# Reshaping a nanobody against a ParE-like toxin

The target is a type II bacterial toxin-antitoxin system ParE-like toxin domain-containing protein.

Target sequence: MRLLVTPTFARAVKKLHPRQKVELDEAVRIIAQDPGIGEAKVGDLAGVQVYKLRMANQLCLVAYRVMDADTVKLLMVGPHENFYRDLKRAES

Starting nanobody, numbered sequentially along the chain: QLQLVESGGGLVQAGGSMRLSCAASGSGSVSYSGWHRQAPGKQRELVAAISGADLIYDDSVKGRFTISRDNTKNTVYLQMNSLKVEDTAVYYCARGSFWFTPNDYWGQGTQVTVSS

Folding the sequences together gives this model.
Amino acid sequence: MRLLVTPTFARAVKKLHPRQKVELDEAVRIIAQDPGIGEAKVGDLAGVQVYKLRMANQLCLVAYRVMDADTVKLLMVGPHENFYRDLKRAES
Amino acid sequence: QLQLVESGGGLVQAGGSMRLSCAASGSGSVSYSGWHRQAPGKQRELVAAISGADLIYDDSVKGRFTISRDNTKNTVYLQMNSLKVEDTAVYYCARGSFWFTPNDYWGQGTQVTVSS
């Protein structure tokens, strides 16, 4: 699986604590093995999938797009609060 | 203790190609191998990484850069094509356990300069 990292995703990762980064690594490995595992979004976010996980005891989301059979684009990671608003801004 | 030595950097014209190598020696087995870069006045950023069969790229280098490894030589490569002036940076090889966790081992870095 080829994973592409957007500037938004990279900036969000830099703000994570080390424990959260370990939990993110596990989530990304799961997504790479099964890109269909996320919840497919509709409307303004059509084509985006969202995977839920807990990082440091907080509900967080990973947004990604399946580009083709061998490529996934990682869009954003962060707490559920305001996530979709911020994702729509980054994807606009 | 794993030791990393980068090579292959230098001066290249925009549109050109270059291959970086990172030879590892010593004891230690890690699943992650990656390239990071630091441009003047900027923070060190992930460029590309490999772990198992999975590859990760910064979106800005998609289609231009290719990471690969040769396990028999314990060496990781970064093939850089269609180079741009903004690719100018010190490139660091890194090894660790996971994609985004802090890397355990770093090379000294190799300068890549892309001239117009």

Every structure and binding outcome here comes from computational prediction, and none has been measured.

## Round 1: Ile56 and Trp99

The binder's Ile56, in CDR2, rests on target Leu3 and Val5. Its Trp99, in CDR3, touches target Leu3 and Val28 and makes a backbone hydrogen bond to Asp25. What happens with valine in place of Ile56 and glutamine in place of Trp99?

Result: Predicted binding is weaker, so the starting design remains the baseline. The variant cannot be placed reliably on the target. Both changes remove nonpolar surface, a plausible cause, but their effects cannot be separated.

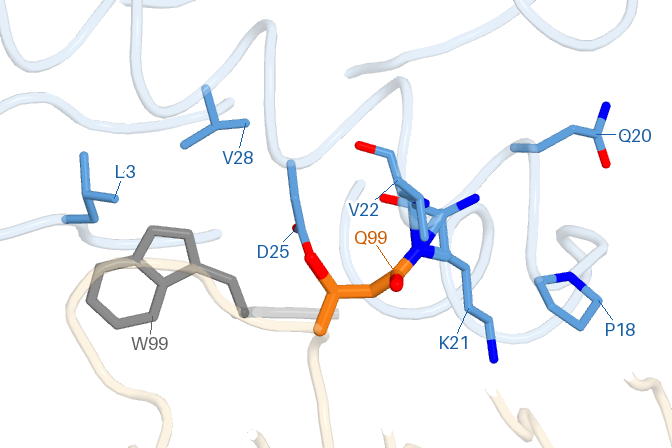
Glutamine (orange) in place of Trp99 (gray), with target residues in blue, including Leu3, Asp25 and Val28. The close-ups each come from a single predicted structure, whose polar contacts are dashed; the text follows the consensus of the predictions, so the two can differ.

## Round 2: Phe100

In CDR3, Phe100 nestles among the target's helical residues Phe9, Val13, Leu24, Asp25 and Val28, and its backbone hydrogen-bonds to Asp25. How does tyrosine in place of Phe100 fare?

Result: The variant is predicted to bind worse and is dropped. No dependable binding geometry emerges. Tyrosine adds only a hydroxyl, which may be costly to bury in this largely hydrophobic pocket.

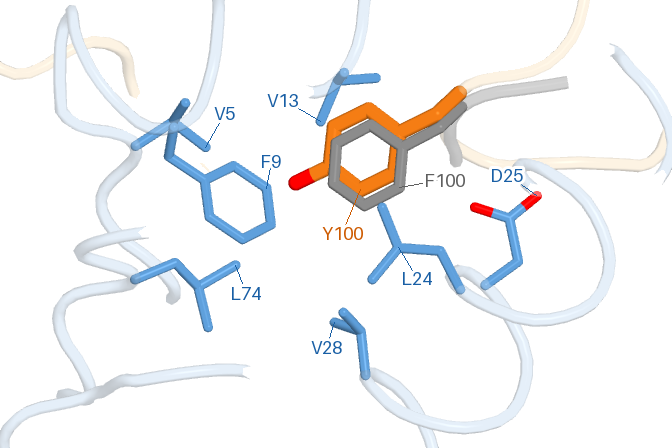
Tyrosine in place of Phe100, overlaid on the baseline pose near target Phe9, Val13 and Leu24.

## Round 3: Phe98 and Phe100

The binder's Phe98 leans on target Asp25, while Phe100 fills the hydrophobic pocket. What follows from proline in place of Phe98 and arginine in place of Phe100?

Result: Predicted binding is much weaker, and the baseline stays. The modelled placement is uncertain. Arginine would bring charge into a nonpolar site and proline could distort the loop, so either may be responsible.

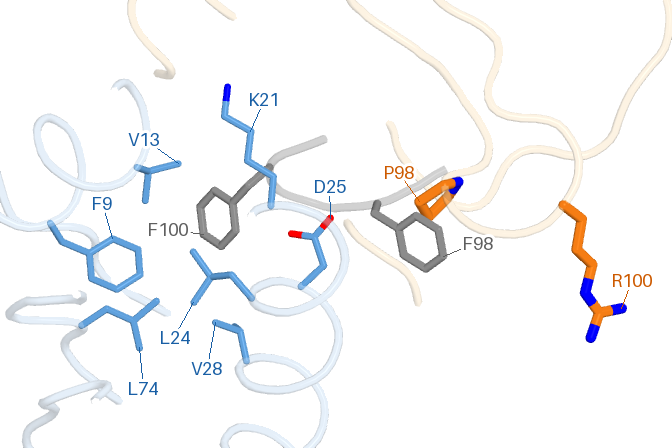
Proline in place of Phe98 and arginine in place of Phe100, overlaid on the baseline pose near target Phe9 and Asp25.

## Round 4: Asp54

Asp54, in CDR2, hydrogen-bonds to the backbone of target Met1. What does isoleucine in place of Asp54 do?

Result: This design is predicted to bind far better and becomes the baseline. Ile54 settles against target Leu3 and Ala32, between a strand and a helix. Covering that nonpolar patch is probably worth more than the aspartate's hydrogen bond.

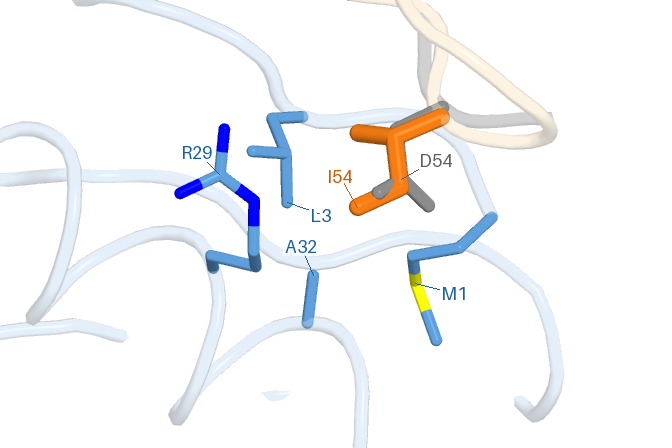
Isoleucine in place of Asp54, with target Met1, Leu3, Arg29 and Ala32.

## Round 5: Ile54

The binder's Ile54 now touches target Leu3 and Ala32. How does that site respond to phenylalanine in place of Ile54?

Result: The change is predicted to weaken binding sharply, so isoleucine stays. The ring meets target Met1, Arg29 and Ala32 but leaves Leu3. Elsewhere, the binder's Leu55 loses target Arg2, and Trp99 loses target Arg29 and its backbone bond to Asp25. Phenylalanine seems too bulky here, disturbing both loops.

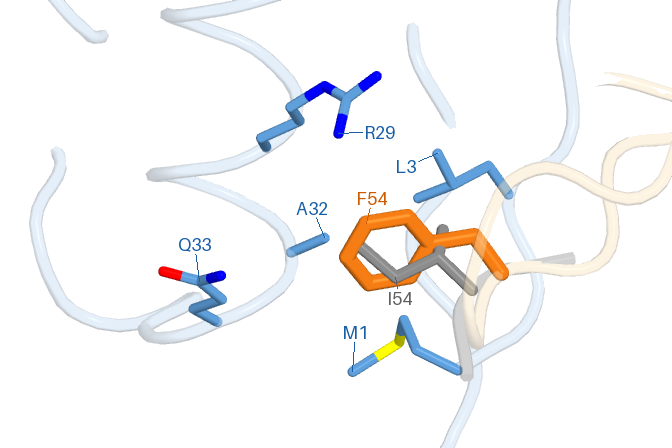
Phenylalanine in place of Ile54, with target Met1, Leu3, Arg29 and Ala32.

## Round 6: Trp99

In this baseline, Trp99 lies against target Leu3, Val28 and Arg29, with its backbone bonded to Asp25. What comes of phenylalanine in place of Trp99?

Result: Predicted binding is stronger, and Phe99 is carried forward. It retains only the backbone bond, while the binder's Ile54 gains contact with target Arg29. The smaller ring may let neighboring residues settle, though the contacts alone do not explain the gain.

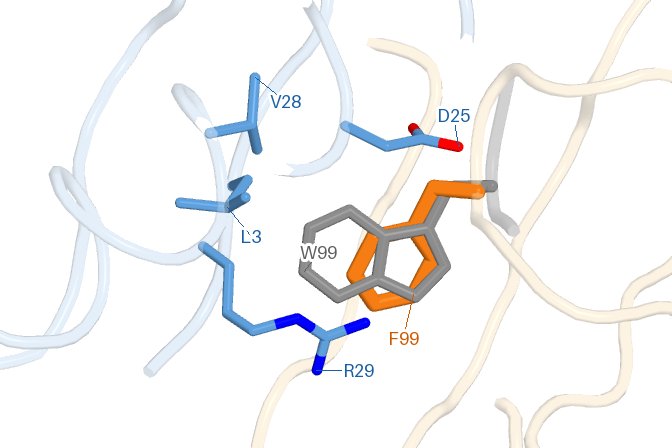
Phenylalanine in place of Trp99, with target Leu3, Asp25, Val28 and Arg29.

## Round 7: Phe98

The binder's Phe98 sits against target Asp25. What is the effect of valine in place of Phe98?

Result: Predicted binding is about the same, and the baseline keeps Phe98. Valine also reaches Asp25, suggesting that this contact needs no aromatic ring.

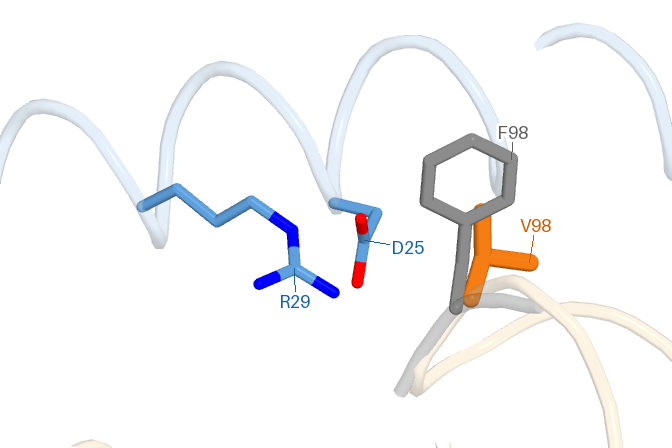
Valine in place of Phe98, with target Asp25 and Arg29.

## Round 8: Thr101

Thr101, in CDR3, touches target Val22 and hydrogen-bonds to Asp25 through both backbone and side chain. How does asparagine in place of Thr101 compare?

Result: The two are roughly level by the score, so threonine stays. Asn101 only grazes Val22 and lacks the Asp25 bonds, while the binder's Ser51 gains a hydrogen bond to target Arg29. That may compensate, or the lost bonds may contribute little.

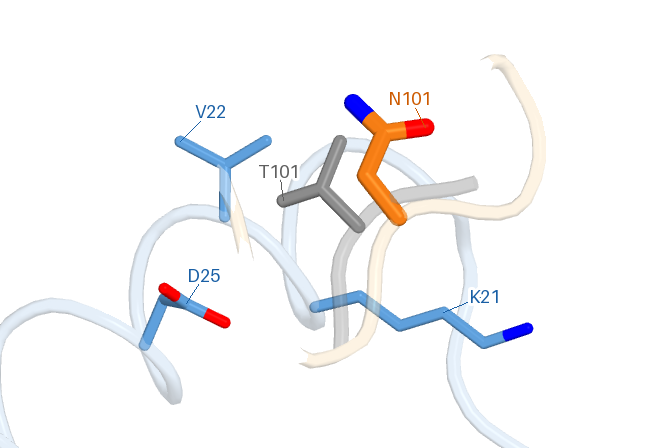
Asparagine in place of Thr101, with target Lys21, Val22 and Asp25.

## Round 9: Ser51

In the baseline, Ser51 of CDR2 has no consistent contact with the target. What happens with lysine in place of Ser51?

Result: Predicted binding hardly moves, and the change is not kept. Lys51 forms a salt bridge with target Asp25. The cost of shedding water and restraining a long side chain may cancel the attraction.

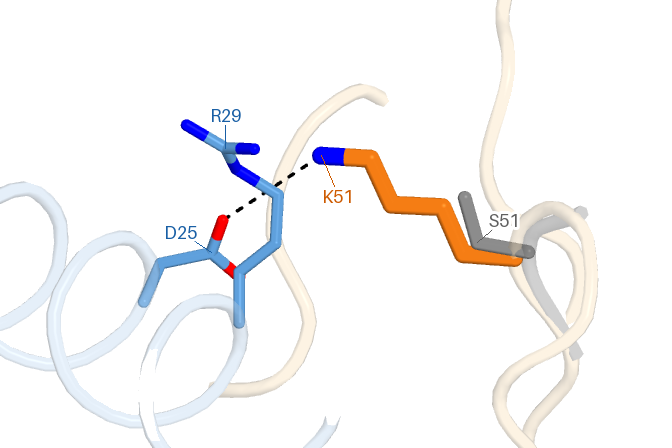
Lysine in place of Ser51, with target Asp25 and Arg29.

## Round 10: Phe98 and Asn103

Within CDR3, Phe98 touches target Asp25, and Asn103 has no lasting partner on the target. How does the design fare with tyrosine in place of Phe98 and proline in place of Asn103?

Result: The pair is predicted to strengthen binding, and both join the baseline. Tyr98 reaches target Val22 as well as Asp25, while Pro103 makes no persistent contact. The binder's Ser51 gains a hydrogen bond to target Arg29, and Phe100 loses its backbone bond to Asp25. Broader packing by tyrosine or stiffening by proline could be the cause, but neither is tested alone.

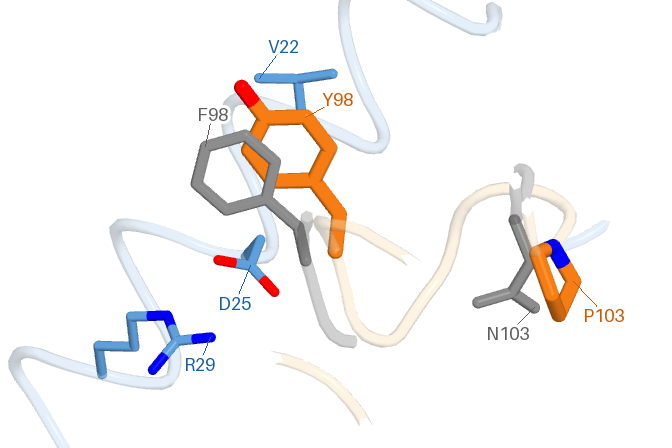
Tyrosine in place of Phe98 and proline in place of Asn103, with target Val22, Asp25 and Arg29.

## Round 11: Leu55 and Ile56

The binder's Leu55 pairs backbone to backbone with target Met1 and Leu3 and touches Arg2. Its neighbor Ile56 now contacts only Leu3. What do valine in place of Leu55 and methionine in place of Ile56 bring?

Result: The variant is superior by the score and becomes the baseline. Val55 preserves leucine's contacts, and Met56 spans target Leu3 and Val5. Valine's preference for strands may support the pairing, and flexible methionine may fit the nonpolar surface better, though the gain can only be assigned to the pair.

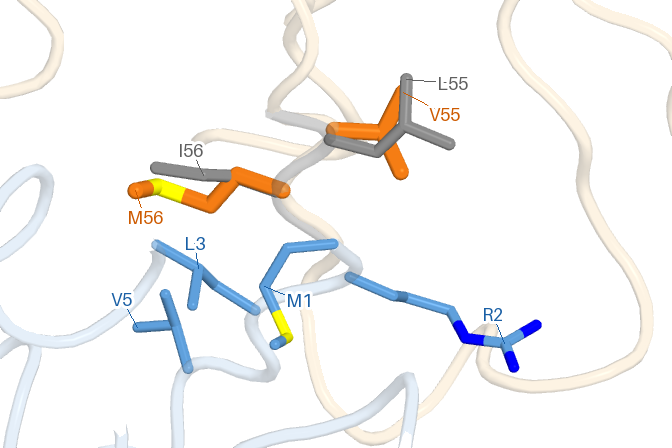
Valine in place of Leu55 and methionine in place of Ile56, with target Met1, Arg2, Leu3 and Val5.

## Round 12: Thr101

The binder's Thr101 now rests against target Lys21. What does valine in place of Thr101 do?

Result: Predicted binding is essentially unchanged, and Thr101 remains. The similarly shaped valine touches target Lys21 and Val22, so threonine's hydroxyl appears dispensable.

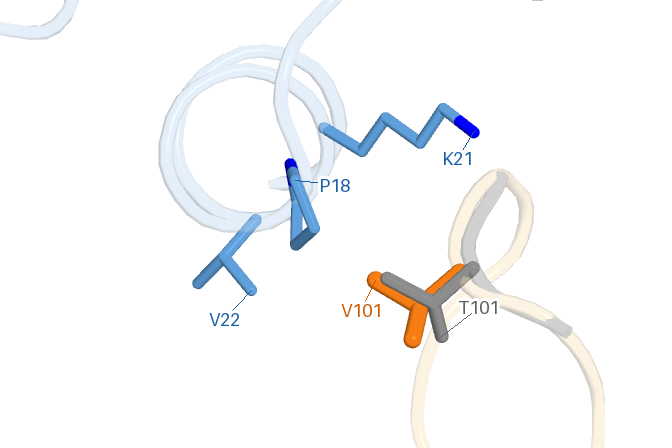
Valine in place of Thr101, with target Pro18, Lys21 and Val22.

## Round 13: Tyr98 and Phe100

The binder's Tyr98 covers target Val22 and Asp25, while Phe100 contacts target Phe9, Val13, Lys21, Leu24, Asp25 and Val28. What follows from arginine in place of Tyr98 and leucine in place of Phe100?

Result: The variant is predicted to bind about as well, and the baseline stands. Arg98 keeps tyrosine's partners. Leu100 touches just Leu24, Asp25 and Val28 but adds a backbone bond to Asp25, and the binder's Ile54 loses target Arg29. Leucine may suffice because it keeps the pocket nonpolar, although arginine could be masking a loss.

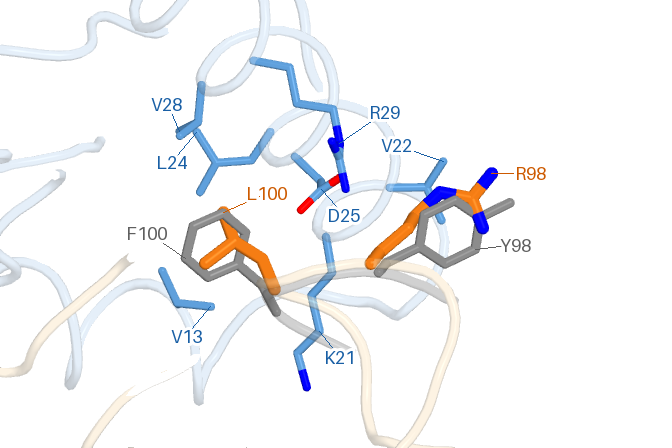
Arginine in place of Tyr98 and leucine in place of Phe100, with target Val22, Leu24, Asp25 and Val28.

## Round 14: Phe99 and Thr101

The binder's Phe99 lies against target Arg29 and bonds through its backbone to Asp25, while Thr101 touches target Lys21. What about asparagine in place of Phe99 and phenylalanine in place of Thr101?

Result: Predicted binding is far weaker, and both changes are discarded. Asn99 keeps the earlier contacts and adds packing and a side-chain hydrogen bond with Asp25. Phe101 reaches target Val13, Lys21, Leu24 and Asp25. It and Phe100 both gain backbone bonds to Asp25, and Phe100 also meets target Leu3.

Meanwhile, the binder's Ser51 and Ile54 lose Arg29, and Tyr98 loses Asp25. The new ring may crowd Phe100's pocket, or the loop may miss the ring at 99. Added contacts need not mean a better design.

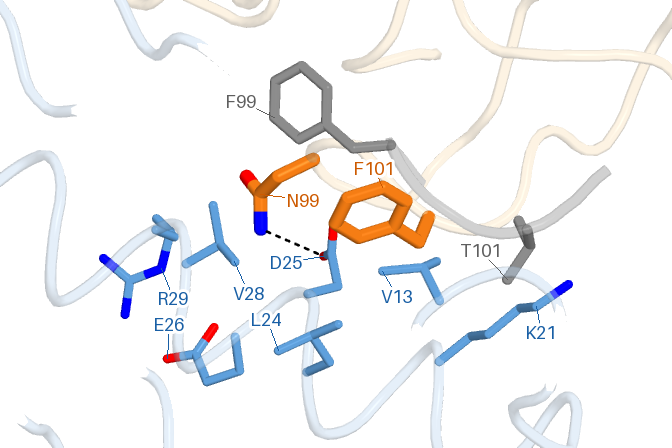
Asparagine in place of Phe99 and phenylalanine in place of Thr101, with target Val13, Lys21, Asp25 and Arg29.

## Round 15: Ser51

The binder's Ser51 now hydrogen-bonds to target Arg29. How does asparagine in place of Ser51 fare?

Result: There is little difference in predicted binding, so serine stays. Asn51 merely brushes Arg29, and the binder's Phe99 shifts its packing from Arg29 to target Asp25. Serine's hydrogen bond seems to count for little.

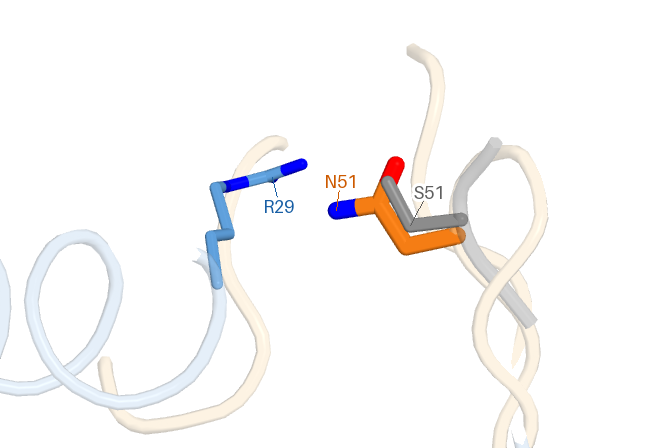
Asparagine in place of Ser51, with target Arg29.

## Round 16: Asp58

Asp58, in CDR2, makes only glancing contact with target Val5. What happens when the charge is reversed, with lysine in place of Asp58?

Result: Predicted binding holds about steady, and Asp58 is retained. Lysine likewise just skims Val5, so this side chain is probably too peripheral for its charge to matter.

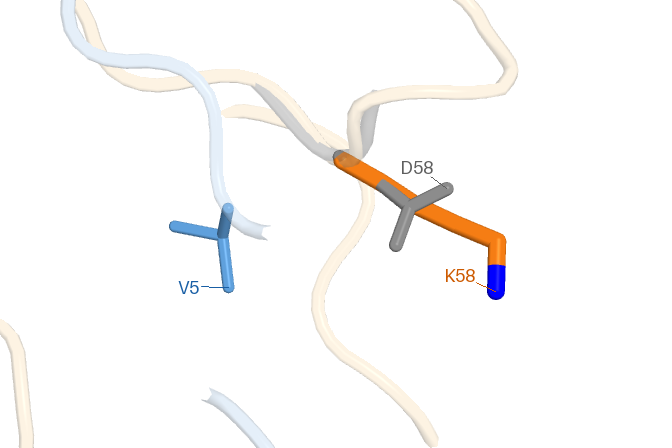
Lysine in place of Asp58, with target Val5.

## Round 17: Ser51 and Tyr57

The binder's Ser51 hydrogen-bonds to target Arg29. Its Tyr57 lies along target Arg2 and shares backbone hydrogen bonds with Leu3 and Val5. What comes of aspartate in place of Ser51 and arginine in place of Tyr57?

Result: This variant is inferior by the score and is set aside. Asp51 forms a salt bridge with Arg29. Arg57 keeps the backbone bonds but brings its positive charge close to Arg2, which also loses contact with the binder's Val55. Repulsion and lost packing plausibly outweigh the salt bridge, though neither change is isolated.

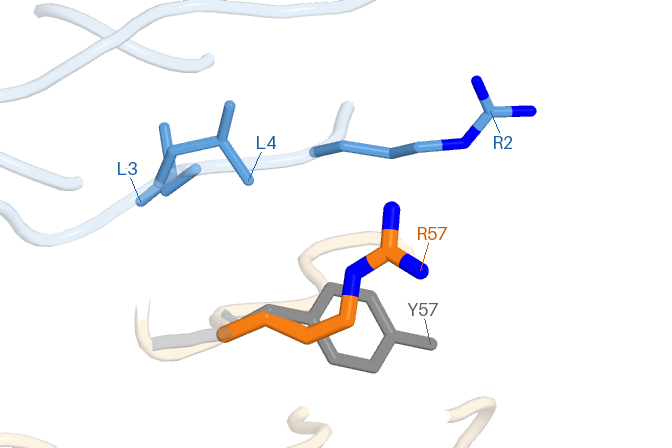
Arginine in place of Tyr57, with target Arg2, Leu3 and Leu4.

## Round 18: Val55

The binder's Val55 touches target Arg2 and pairs with the backbone of Met1 and Leu3. What is the effect of alanine in place of Val55?

Result: Predicted binding is comparable, and valine stays. Ala55 gives up the Arg2 contact but keeps the pairing, which suggests that this position works mainly through its backbone.

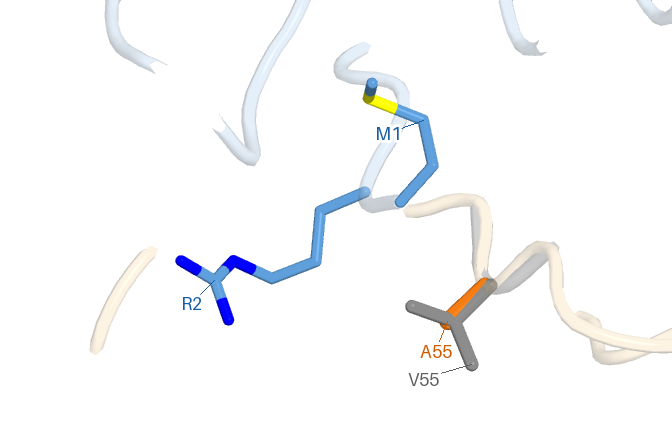
Alanine in place of Val55, with target Met1 and Arg2.

## Round 19: Tyr57

The binder's Tyr57 rests against target Arg2, its backbone bonded to Leu3 and Val5. How does histidine in place of Tyr57 compare?

Result: The change is predicted to weaken binding and is not adopted. The backbone bonds survive, but neither His57 nor the binder's Val55 contacts Arg2. As with arginine at this position, the likely cost is lost packing around Arg2, which tyrosine's larger ring seems to support.

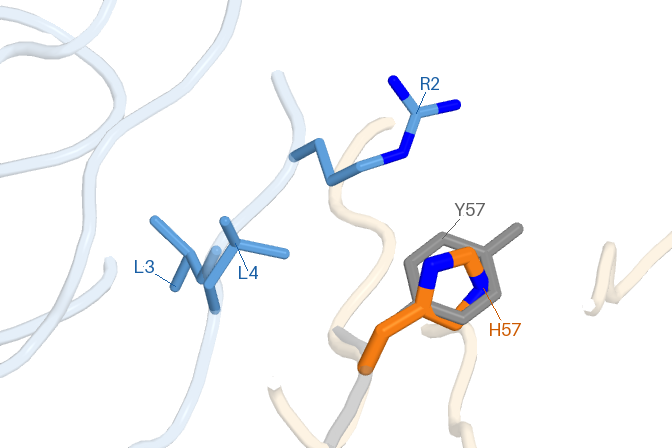
Histidine in place of Tyr57, with target Arg2, Leu3 and Leu4.

## What this target wants from a binder

The best design is the baseline set in round 11, which is predicted to bind far better than the start and has a confidently modelled interface. It carries Ile54, Val55, Met56, Tyr98, Phe99 and Pro103.

Final sequence: QLQLVESGGGLVQAGGSMRLSCAASGSGSVSYSGWHRQAPGKQRELVAAISGAIVMYDDSVKGRFTISRDNTKNTVYLQMNSLKVEDTAVYYCARGSYFFTPPDYWGQGTQVTVSS

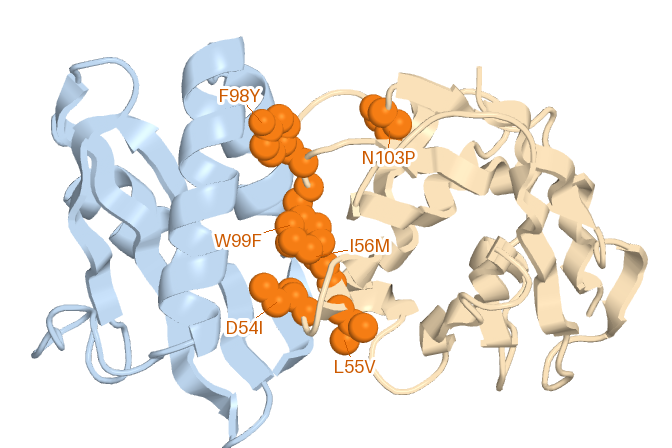
The final complex, with the target pale blue, the binder pale orange and side chains that differ from the start as orange spheres.

The predictions favor a binder that pairs with the target's first strand, Met1 to Val5, here through the backbones of Ala53, Val55, Tyr57 and Asp59. Along this stretch they favor a medium-sized aliphatic side chain at 54, where isoleucine far surpasses aspartate and phenylalanine, and tyrosine at 57 against target Arg2. Position 55 tolerates alanine, and Met56, introduced together with Val55, covers target Leu3 and Val5. In the framework, Asp59 forms a salt bridge with target Lys73 and Gln43 hydrogen-bonds to target Lys14, though their importance is untested.

Against the target's helices, the predictions favor a nonpolar side chain at binder position 100, either phenylalanine or possibly leucine, and phenylalanine over tryptophan at 99. Tyr98 and Pro103 are favored as a pair. Position 101 accepts threonine, valine or asparagine, while the single changes at 51 and 58 make little difference.

The predictions argue against tyrosine at 100, phenylalanine at 54 and histidine at 57. Less certainly, because the evidence comes from paired changes, they also disfavor arginine at 57 or 100, valine at 56, proline at 98, a polar amide at 99 and a large ring at 101. Overall, they favor well-fitted nonpolar packing beside an intact strand pairing over added salt bridges.